# Mutating an antibody Fv against ADP-ribosylation/crystallin J1

The target was ADP-ribosylation/crystallin J1: MSSQPATTTLWRPTGPKELDLVRQSGWHAWPPRLPEQPIFYPVLNEDYAIRIARDWNVKHDGAGFVTRFEVESEFLSRYPVQQVGGRTILELWVPAEELDEFNAHIVGEIRLTHEFSHREAPVPEGEGPVAGEPAAGAPHT

Starting Fv, numbered sequentially along its heavy (H:) and light (L:) chains: VH: EVQLVESGGGLIQPGGSLRLSCAASGFTVSSYIMSWVRQAPGKGLEWVSVIFPGGTIYYADSVKGRFTISRDNSKNTLYLQMSSLRAEDTAVYYCARIEHSGFAYWGQGTMVTVSS VL: DIQMTQSPFTLSASVGDRVTITCRASQSVGIALNWYQQKPGKAPKLLIYAIDNLASGVPSRFSGSESGTDFTLTISSLQPEDFATYYCQQLFSFPFTFGQGTKVEIK

Backbone model:
Amino acid sequence: MSSQPATTTLWRPTGPKELDLVRQSGWHAWPPRLPEQPIFYPVLNEDYAIRIARDWNVKHDGAGFVTRFEVESEFLSRYPVQQVGGRTILELWVPAEELDEFNAHIVGEIRLTHEFSHREAPVPEGEGPVAGEPAAGAPHT
Amino acid sequence: EVQLVESGGGLIQPGGSLRLSCAASGFTVSSYIMSWVRQAPGKGLEWVSVIFPGGTIYYADSVKGRFTISRDNSKNTLYLQMSSLRAEDTAVYYCARIEHSGFAYWGQGTMVTVSS
Amino acid sequence: DIQMTQSPFTLSASVGDRVTITCRASQSVGIALNWYQQKPGKAPKLLIYAIDNLASGVPSRFSGSESGTDFTLTISSLQPEDFATYYCQQLFSFPFTFGQGTKVEIK
Repeated sequence: MSSQPATTTLWRPTGPKELDLVRQSGWHAWPPRLPEQPIFYPVLNEDYAIRIARDWNVKHDGAGFVTRFEVESEFLSRYPVQQVGGRTILELWVPAEELDEFNAHIVGEIRLTHEFSHREAPVPEGEGPVAGEPAAGAPHT
Repeated sequence: EVQLVESGGGLIQPGGSLRLSCAASGFTVSSYIMSWVRQAPGKGLEWVSVIFPGGTIYYADSVKGRFTISRDNSKNTLYLQMSSLRAEDTAVYYCARIEHSGFAYWGQGTMVTVSS
Repeated sequence: DIQMTQSPFTLSASVGDRVTITCRASQSVGIALNWYQQKPGKAPKLLIYAIDNLASGVPSRFSGSESGTDFTLTISSLQPEDFATYYCQQLFSFPFTFGQGTKVEIK
């Protein structure tokens, strides 16, 4: 039996500035939060992250990115899952003060998996309450 | 079965101190986001404070510097230490557990009356 | 701070009526908008979370909806046990804030 700890896959939609800081960390860490952004929001569903990156980050940041990373599952037990919309609109709430410790429990590298631009990305009108316009896509500035 | 039971309310003079307790059963307090919410007689609900499992705490401005939220894991109990009490702190105090972005579990409340 | 303004403050209705309560947020709250029911002498009970998701055990006659920063709680056919005070609440940013409440009274 392996002695490797179990991990949980998380995603984070992000913009170019935050992604660049992640790259500068060697793909190991999320950057500190701004004072007005007290919560870091990783998400538990890839399609949710894709929607935020494609729709919110492209609109607000000019480009959107989806990242994927692994975190030790035992450590994550302190972050109850928050359903913030439909059944798959799931996120964790990580206070800014805990982010350094959170980063220390990331296993392996943060991986870029999707990239979107504002070219030909019309904003859908008439969508009902689309869950997931949380701060999860808010850029680092 | 999740249950929350508040205690420690009572009559206190302005400037006084009081500690409220919230005994939890059916879950481990330190594993969940826990909060205090209050309601003045005949009035609406007011959020007071929250503690995250990792120990991060936030307060409403109206109580910051006077109230301290804490927990004792050995007793599975949430606390609200109140000091420098004022008449406007008169309320029923509820403890609550946050789940799915809502206050999903509430205790019965404990009454605090601040009067000379 | 995000202000939550409910209307009406008091509503008189009969069993079987369709009841609509409105809550307006002073700024965007995303989807972090909840509804609570409170009966006299009791703790609040979570009714709806994230705009339109019914909490466990809540009857299907309750529903939530939104248009921008206006949020609506609807009771499709009022029952005797539904006479209570209803609160909206945002959990988007600190401080978490509640509306002033809407008392639904028997006509």

All structures and binding outcomes here were predicted by computer, not measured.

## 1. H:S31R/H:F52V/H:Y58D

This variant was computed to be strongly unfavorable relative to the start. H:Phe52, in CDR-H2, had rested on target Pro95, while H:Ser31 and H:Tyr58 had only grazed the target. The variant could not be placed reliably, leaving its contacts unknown. Aromatic rings stack well on proline, so losing the phenylalanine was a plausible cause, though the mutations were not separated.

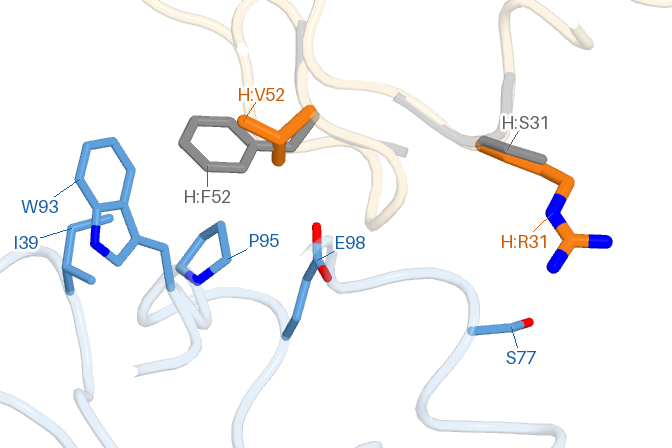
H:F52V and H:S31R overlaid on the earlier pose, with old side chains gray, new ones orange, and target residues, including Ser77, Trp93 and Pro95, blue. The close-ups each come from a single predicted structure, whose polar contacts are dashed; the discussion ignores those that don't recur across predictions.

## 2. L:D52P

Proline was computed to be favorable and was carried forward. Neither residue at this CDR-L2 position touched the target steadily, so direct contacts did not explain the gain. Proline may have stiffened the loop, whose L:Ala50 and L:Asn53 lay against target Val84 and Gly85.

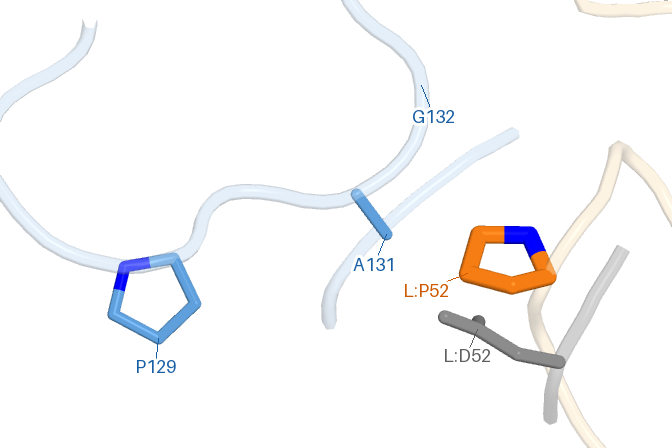
L:D52P with target Pro129, Ala131 and Gly132.

## 3. H:F52K

Against the new best design so far, lysine was computed to be strongly unfavorable. H:Phe52 had nestled against target Ile39, Trp93 and Pro95, and without it no dependable pose emerged. A flexible, charged side chain probably suited this nonpolar patch poorly.

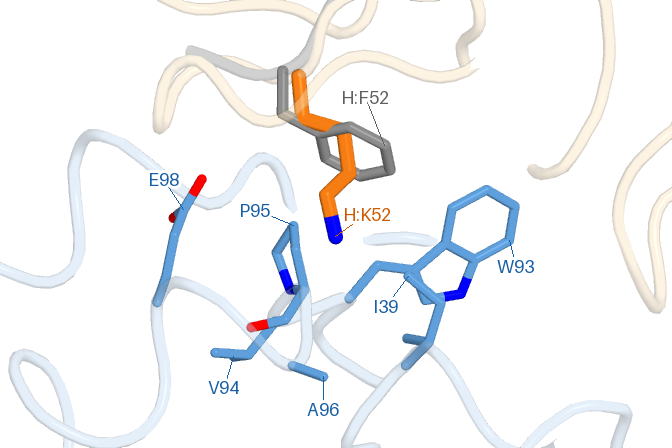
H:F52K overlaid on the earlier pose, with target Ile39, Trp93 and Pro95.

## 4. L:P52I

This mutation was computed to be unfavorable. Isoleucine, like proline, made no lasting target contact. Elsewhere, H:Phe52 left target Trp93 and L:Asn53 lost its hydrogen bond to the target Gly85 backbone, while H:Thr56 and H:Tyr58 gained packing on target Glu98 and Glu97, respectively. Proline had now outperformed both a charged and a hydrophobic residue, suggesting that its backbone constraint mattered.

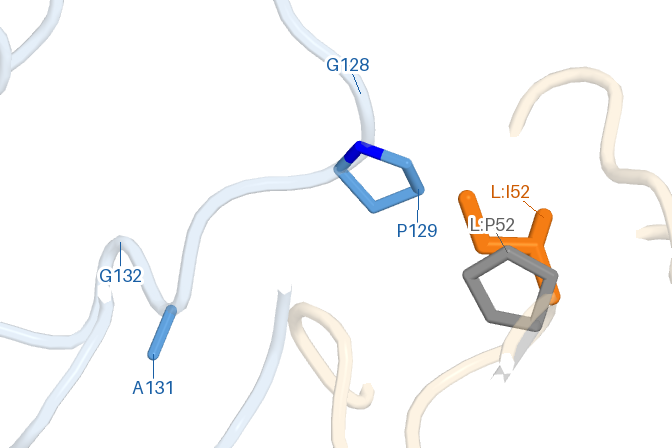
L:P52I with target Gly128, Pro129, Ala131 and Gly132.

## 5. H:F52R

Arginine was computed to be strongly unfavorable. The ring's packing on target Ile39, Trp93 and Pro95 again gave way to an uncertain pose. As with lysine, a long cationic chain apparently could not stand in for an aromatic face.

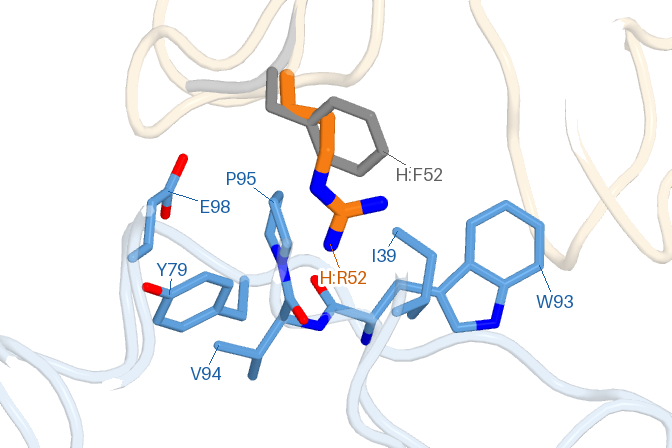
H:F52R overlaid on the earlier pose, with target Ile39, Trp93 and Pro95.

## 6. H:G55Y/H:S101G/L:F92L

Together, these mutations were computed to be unfavorable. H:Tyr55 and L:Leu92 gained packing and backbone hydrogen bonds with target Glu98 and Tyr41, respectively, which their predecessors had only brushed. H:Gly101 kept the serine's backbone hydrogen bond to target Gln82 but lost its contact with target Trp93, as did H:Phe52. Uncovering that tryptophan may have outweighed the gains, although no single mutation could be blamed.

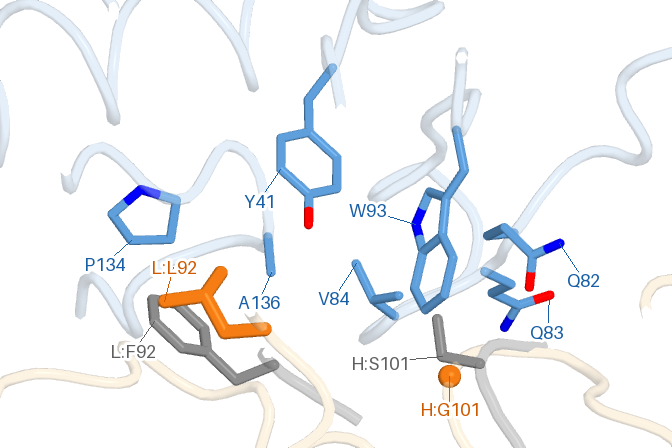
L:F92L and H:S101G with target Tyr41, Gln82 and Trp93.

## 7. H:P53T/H:G54R/H:Y58R

This CDR-H2 combination was computed to be unfavorable. Where H:Pro53 had leaned on target Arg78, threonine hydrogen-bonded to that residue's backbone and touched target Pro80. H:Arg54 reached much farther than glycine, forming a salt bridge with target Glu101 but approaching the like charge of target Arg78. H:Arg58 traded tyrosine's packing on target Pro38 and hydrogen bond to Glu97 for a salt bridge with that glutamate.

The pose shifted, and H:Phe52 and L:Phe94 lost target Trp93 and Ile39, respectively. Repulsion or lost packing may have outweighed the salt bridges.

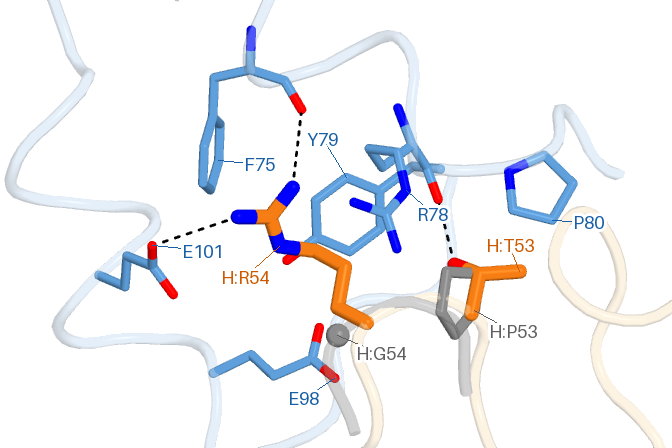
H:G54R and H:P53T with target Arg78, Pro80 and Glu101.

## 8. L:I31K

The mutation was computed to be roughly neutral and was not kept. In CDR-L1, L:Ile31 had touched target Val84, Gly132 and Ala135, of which lysine retained only Ala135. H:Thr56 lost packing on target Glu97, while H:Ser101 gained a hydrogen bond to the target Gln83 backbone. Either these changes balanced or the lost contacts contributed little.

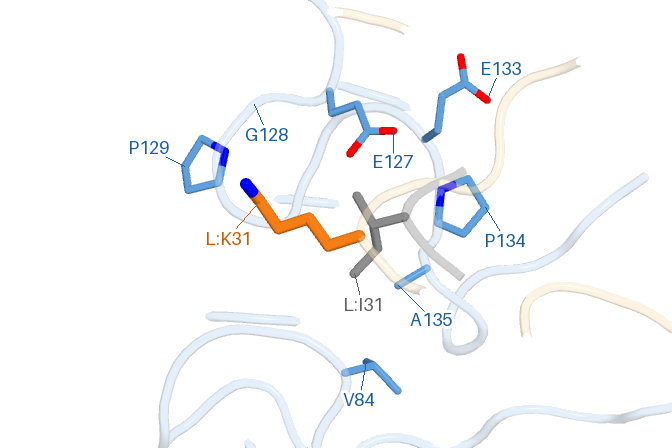
L:I31K with target Val84, Glu133 and Ala135.

## 9. H:Y58K/H:S101G/L:A32L

This variant was computed to be strongly favorable and became the best design so far. H:Lys58 replaced tyrosine's contacts with a salt bridge to target Glu97. L:Ala32 had touched target Ala136, whereas the larger leucine lay against target Tyr41 and Trp93. H:Gly101 kept the backbone hydrogen bond to target Gln82, and L:Asn53 moved its hydrogen bond from the backbone of target Gly85 to that of Val84.

As in variant 6, H:Gly101 and H:Phe52 no longer packed against target Trp93, but here L:Leu32 covered it. That cover and the charge pairing were both plausible contributors, though neither was tested alone.

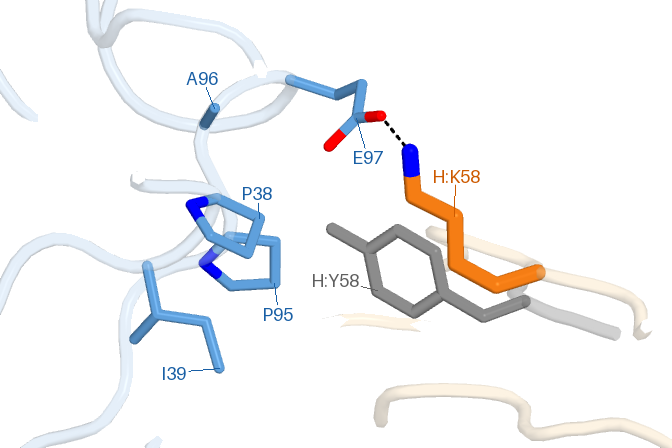
H:Y58K with target Pro38, Pro95 and Glu97.

## 10. H:G54R

On its own, this arginine was computed to be about neutral, and glycine stayed. H:Gly54 had scarcely reached the target, while arginine lay across target Phe75, Arg78 and Tyr79 and formed a salt bridge with Glu101. Nearby H:Pro53 and H:Thr56 also gained contacts. The cost of immobilizing and desolvating a long charged chain perhaps cancelled the benefit.

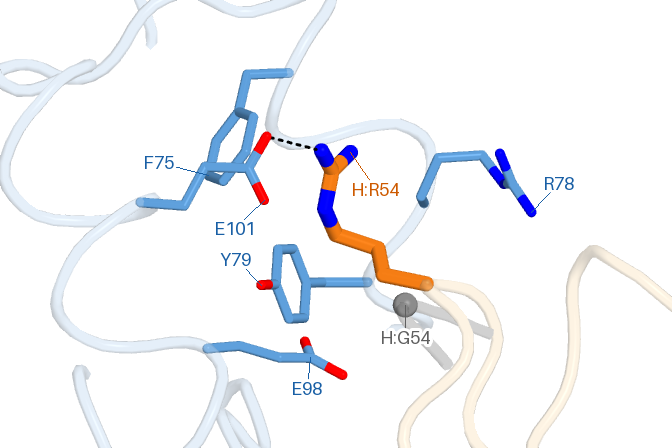
H:G54R with target Phe75, Arg78, Tyr79 and Glu101.

## 11. H:F52L

Leucine was computed to be strongly unfavorable. H:Phe52 had still rested on target Pro95, and the variant found no trustworthy pose. Since leucine is also nonpolar, the position seemed to need the ring's size and flat shape as well as its hydrophobicity.

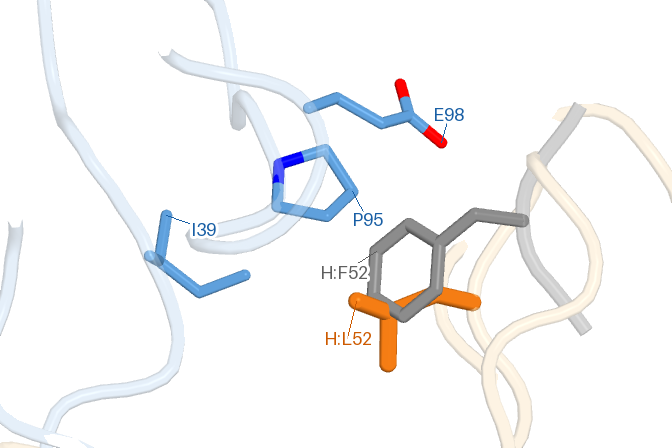
H:F52L overlaid on the earlier pose, with target Ile39, Pro95 and Glu98.

## 12. H:G54R/H:K58R/H:H100T

The combination was computed to be unfavorable. H:Arg54 made much the same contacts as in variant 10, and H:Arg58 preserved the salt bridge to target Glu97. In CDR-H3, H:Thr100 kept the backbone hydrogen bond to target Gln82 but lost histidine's packing and hydrogen bond with target Gln83. Because H:G54R alone had been neutral, this loss was a likely cause, although H:K58R could not be excluded.

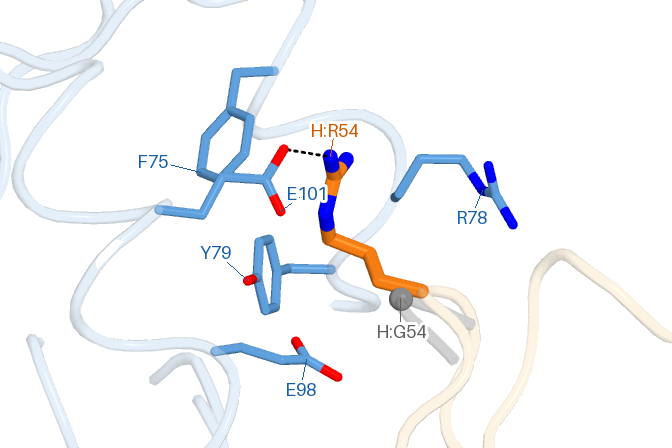
H:G54R with target Phe75, Arg78, Glu98 and Glu101.

## 13. L:N53S

Serine was computed to make little difference and was not adopted. L:Asn53 had hydrogen-bonded to the target Val84 backbone and touched Gly85. The shorter serine only skimmed them, and the pose shifted, suggesting that these contacts were dispensable.

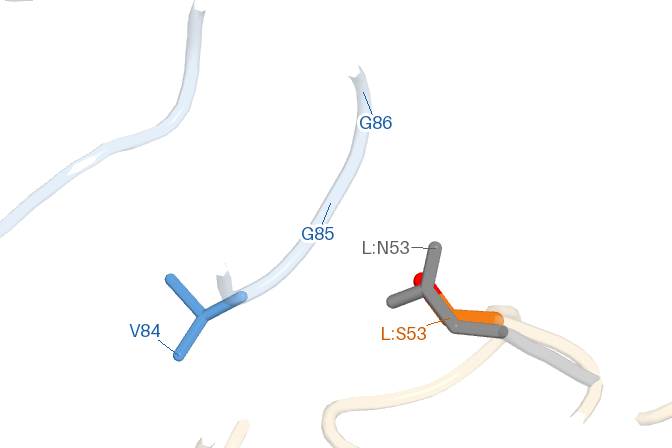
L:N53S with target Val84, Gly85 and Gly86.

## 14. H:E99G

This CDR-H3 mutation was computed to be strongly unfavorable. Both glutamate and glycine merely grazed target Gln82, yet the pose shifted and neighboring H:His100 lost its hold on target Gln82 and Gln83. New packing by H:Tyr32 on target Pro80, and by H:Ile33 and H:Ile98 on target Trp93, did not compensate. H:Glu99 probably supported a loop shape that flexible glycine could not maintain.

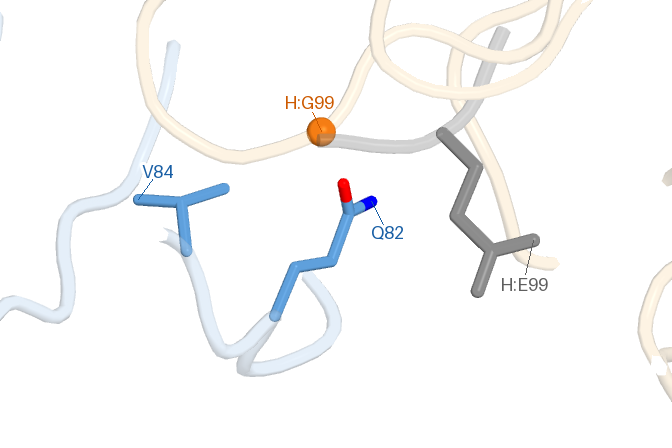
H:E99G with target Gln82 and Val84.

## The resulting design

Variant 9 was the best overall, carrying H:Y58K/H:S101G/L:A32L/L:D52P. It was computed to be strongly favorable relative to the start, with a confidently predicted interface.

Its sequence: VH: EVQLVESGGGLIQPGGSLRLSCAASGFTVSSYIMSWVRQAPGKGLEWVSVIFPGGTIKYADSVKGRFTISRDNSKNTLYLQMSSLRAEDTAVYYCARIEHGGFAYWGQGTMVTVSS VL: DIQMTQSPFTLSASVGDRVTITCRASQSVGILLNWYQQKPGKAPKLLIYAIPNLASGVPSRFSGSESGTDFTLTISSLQPEDFATYYCQQLFSFPFTFGQGTKVEIK

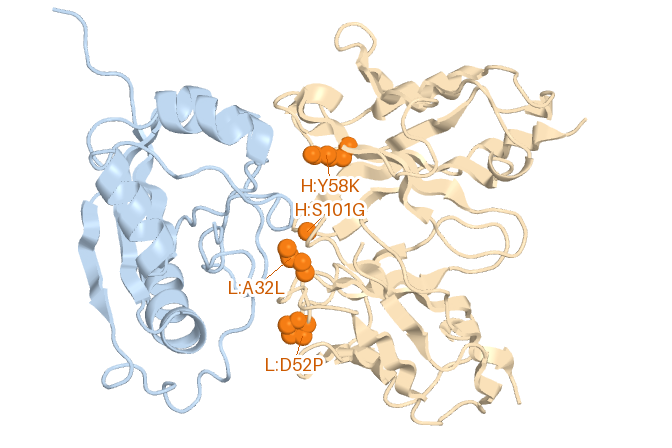
The final complex, with the target pale blue, the binder pale orange, and side chains differing from the start as orange spheres.

## What this target wants from a binder

The predictions favored an aromatic ring, H:Phe52, against target Pro95, and a CDR-H3 that held H:His100 and the backbone of H:Gly101 along target Gln82 and Gln83. As a set with that glycine, they favored positive H:Lys58 opposite target Glu97 and hydrophobic L:Leu32 on target Tyr41 and Trp93. They also preferred L:Pro52 and H:Glu99, probably for loop shape.

The changes to avoid, by these predictions, were charged or smaller aliphatic replacements for H:Phe52, glycine in place of H:Glu99, and mutations that cost the contact with target Gln83. L:Ile31, L:Asn53 and H:Gly54 tolerated the single mutations tried, and extra contacts alone did not ensure better predicted binding.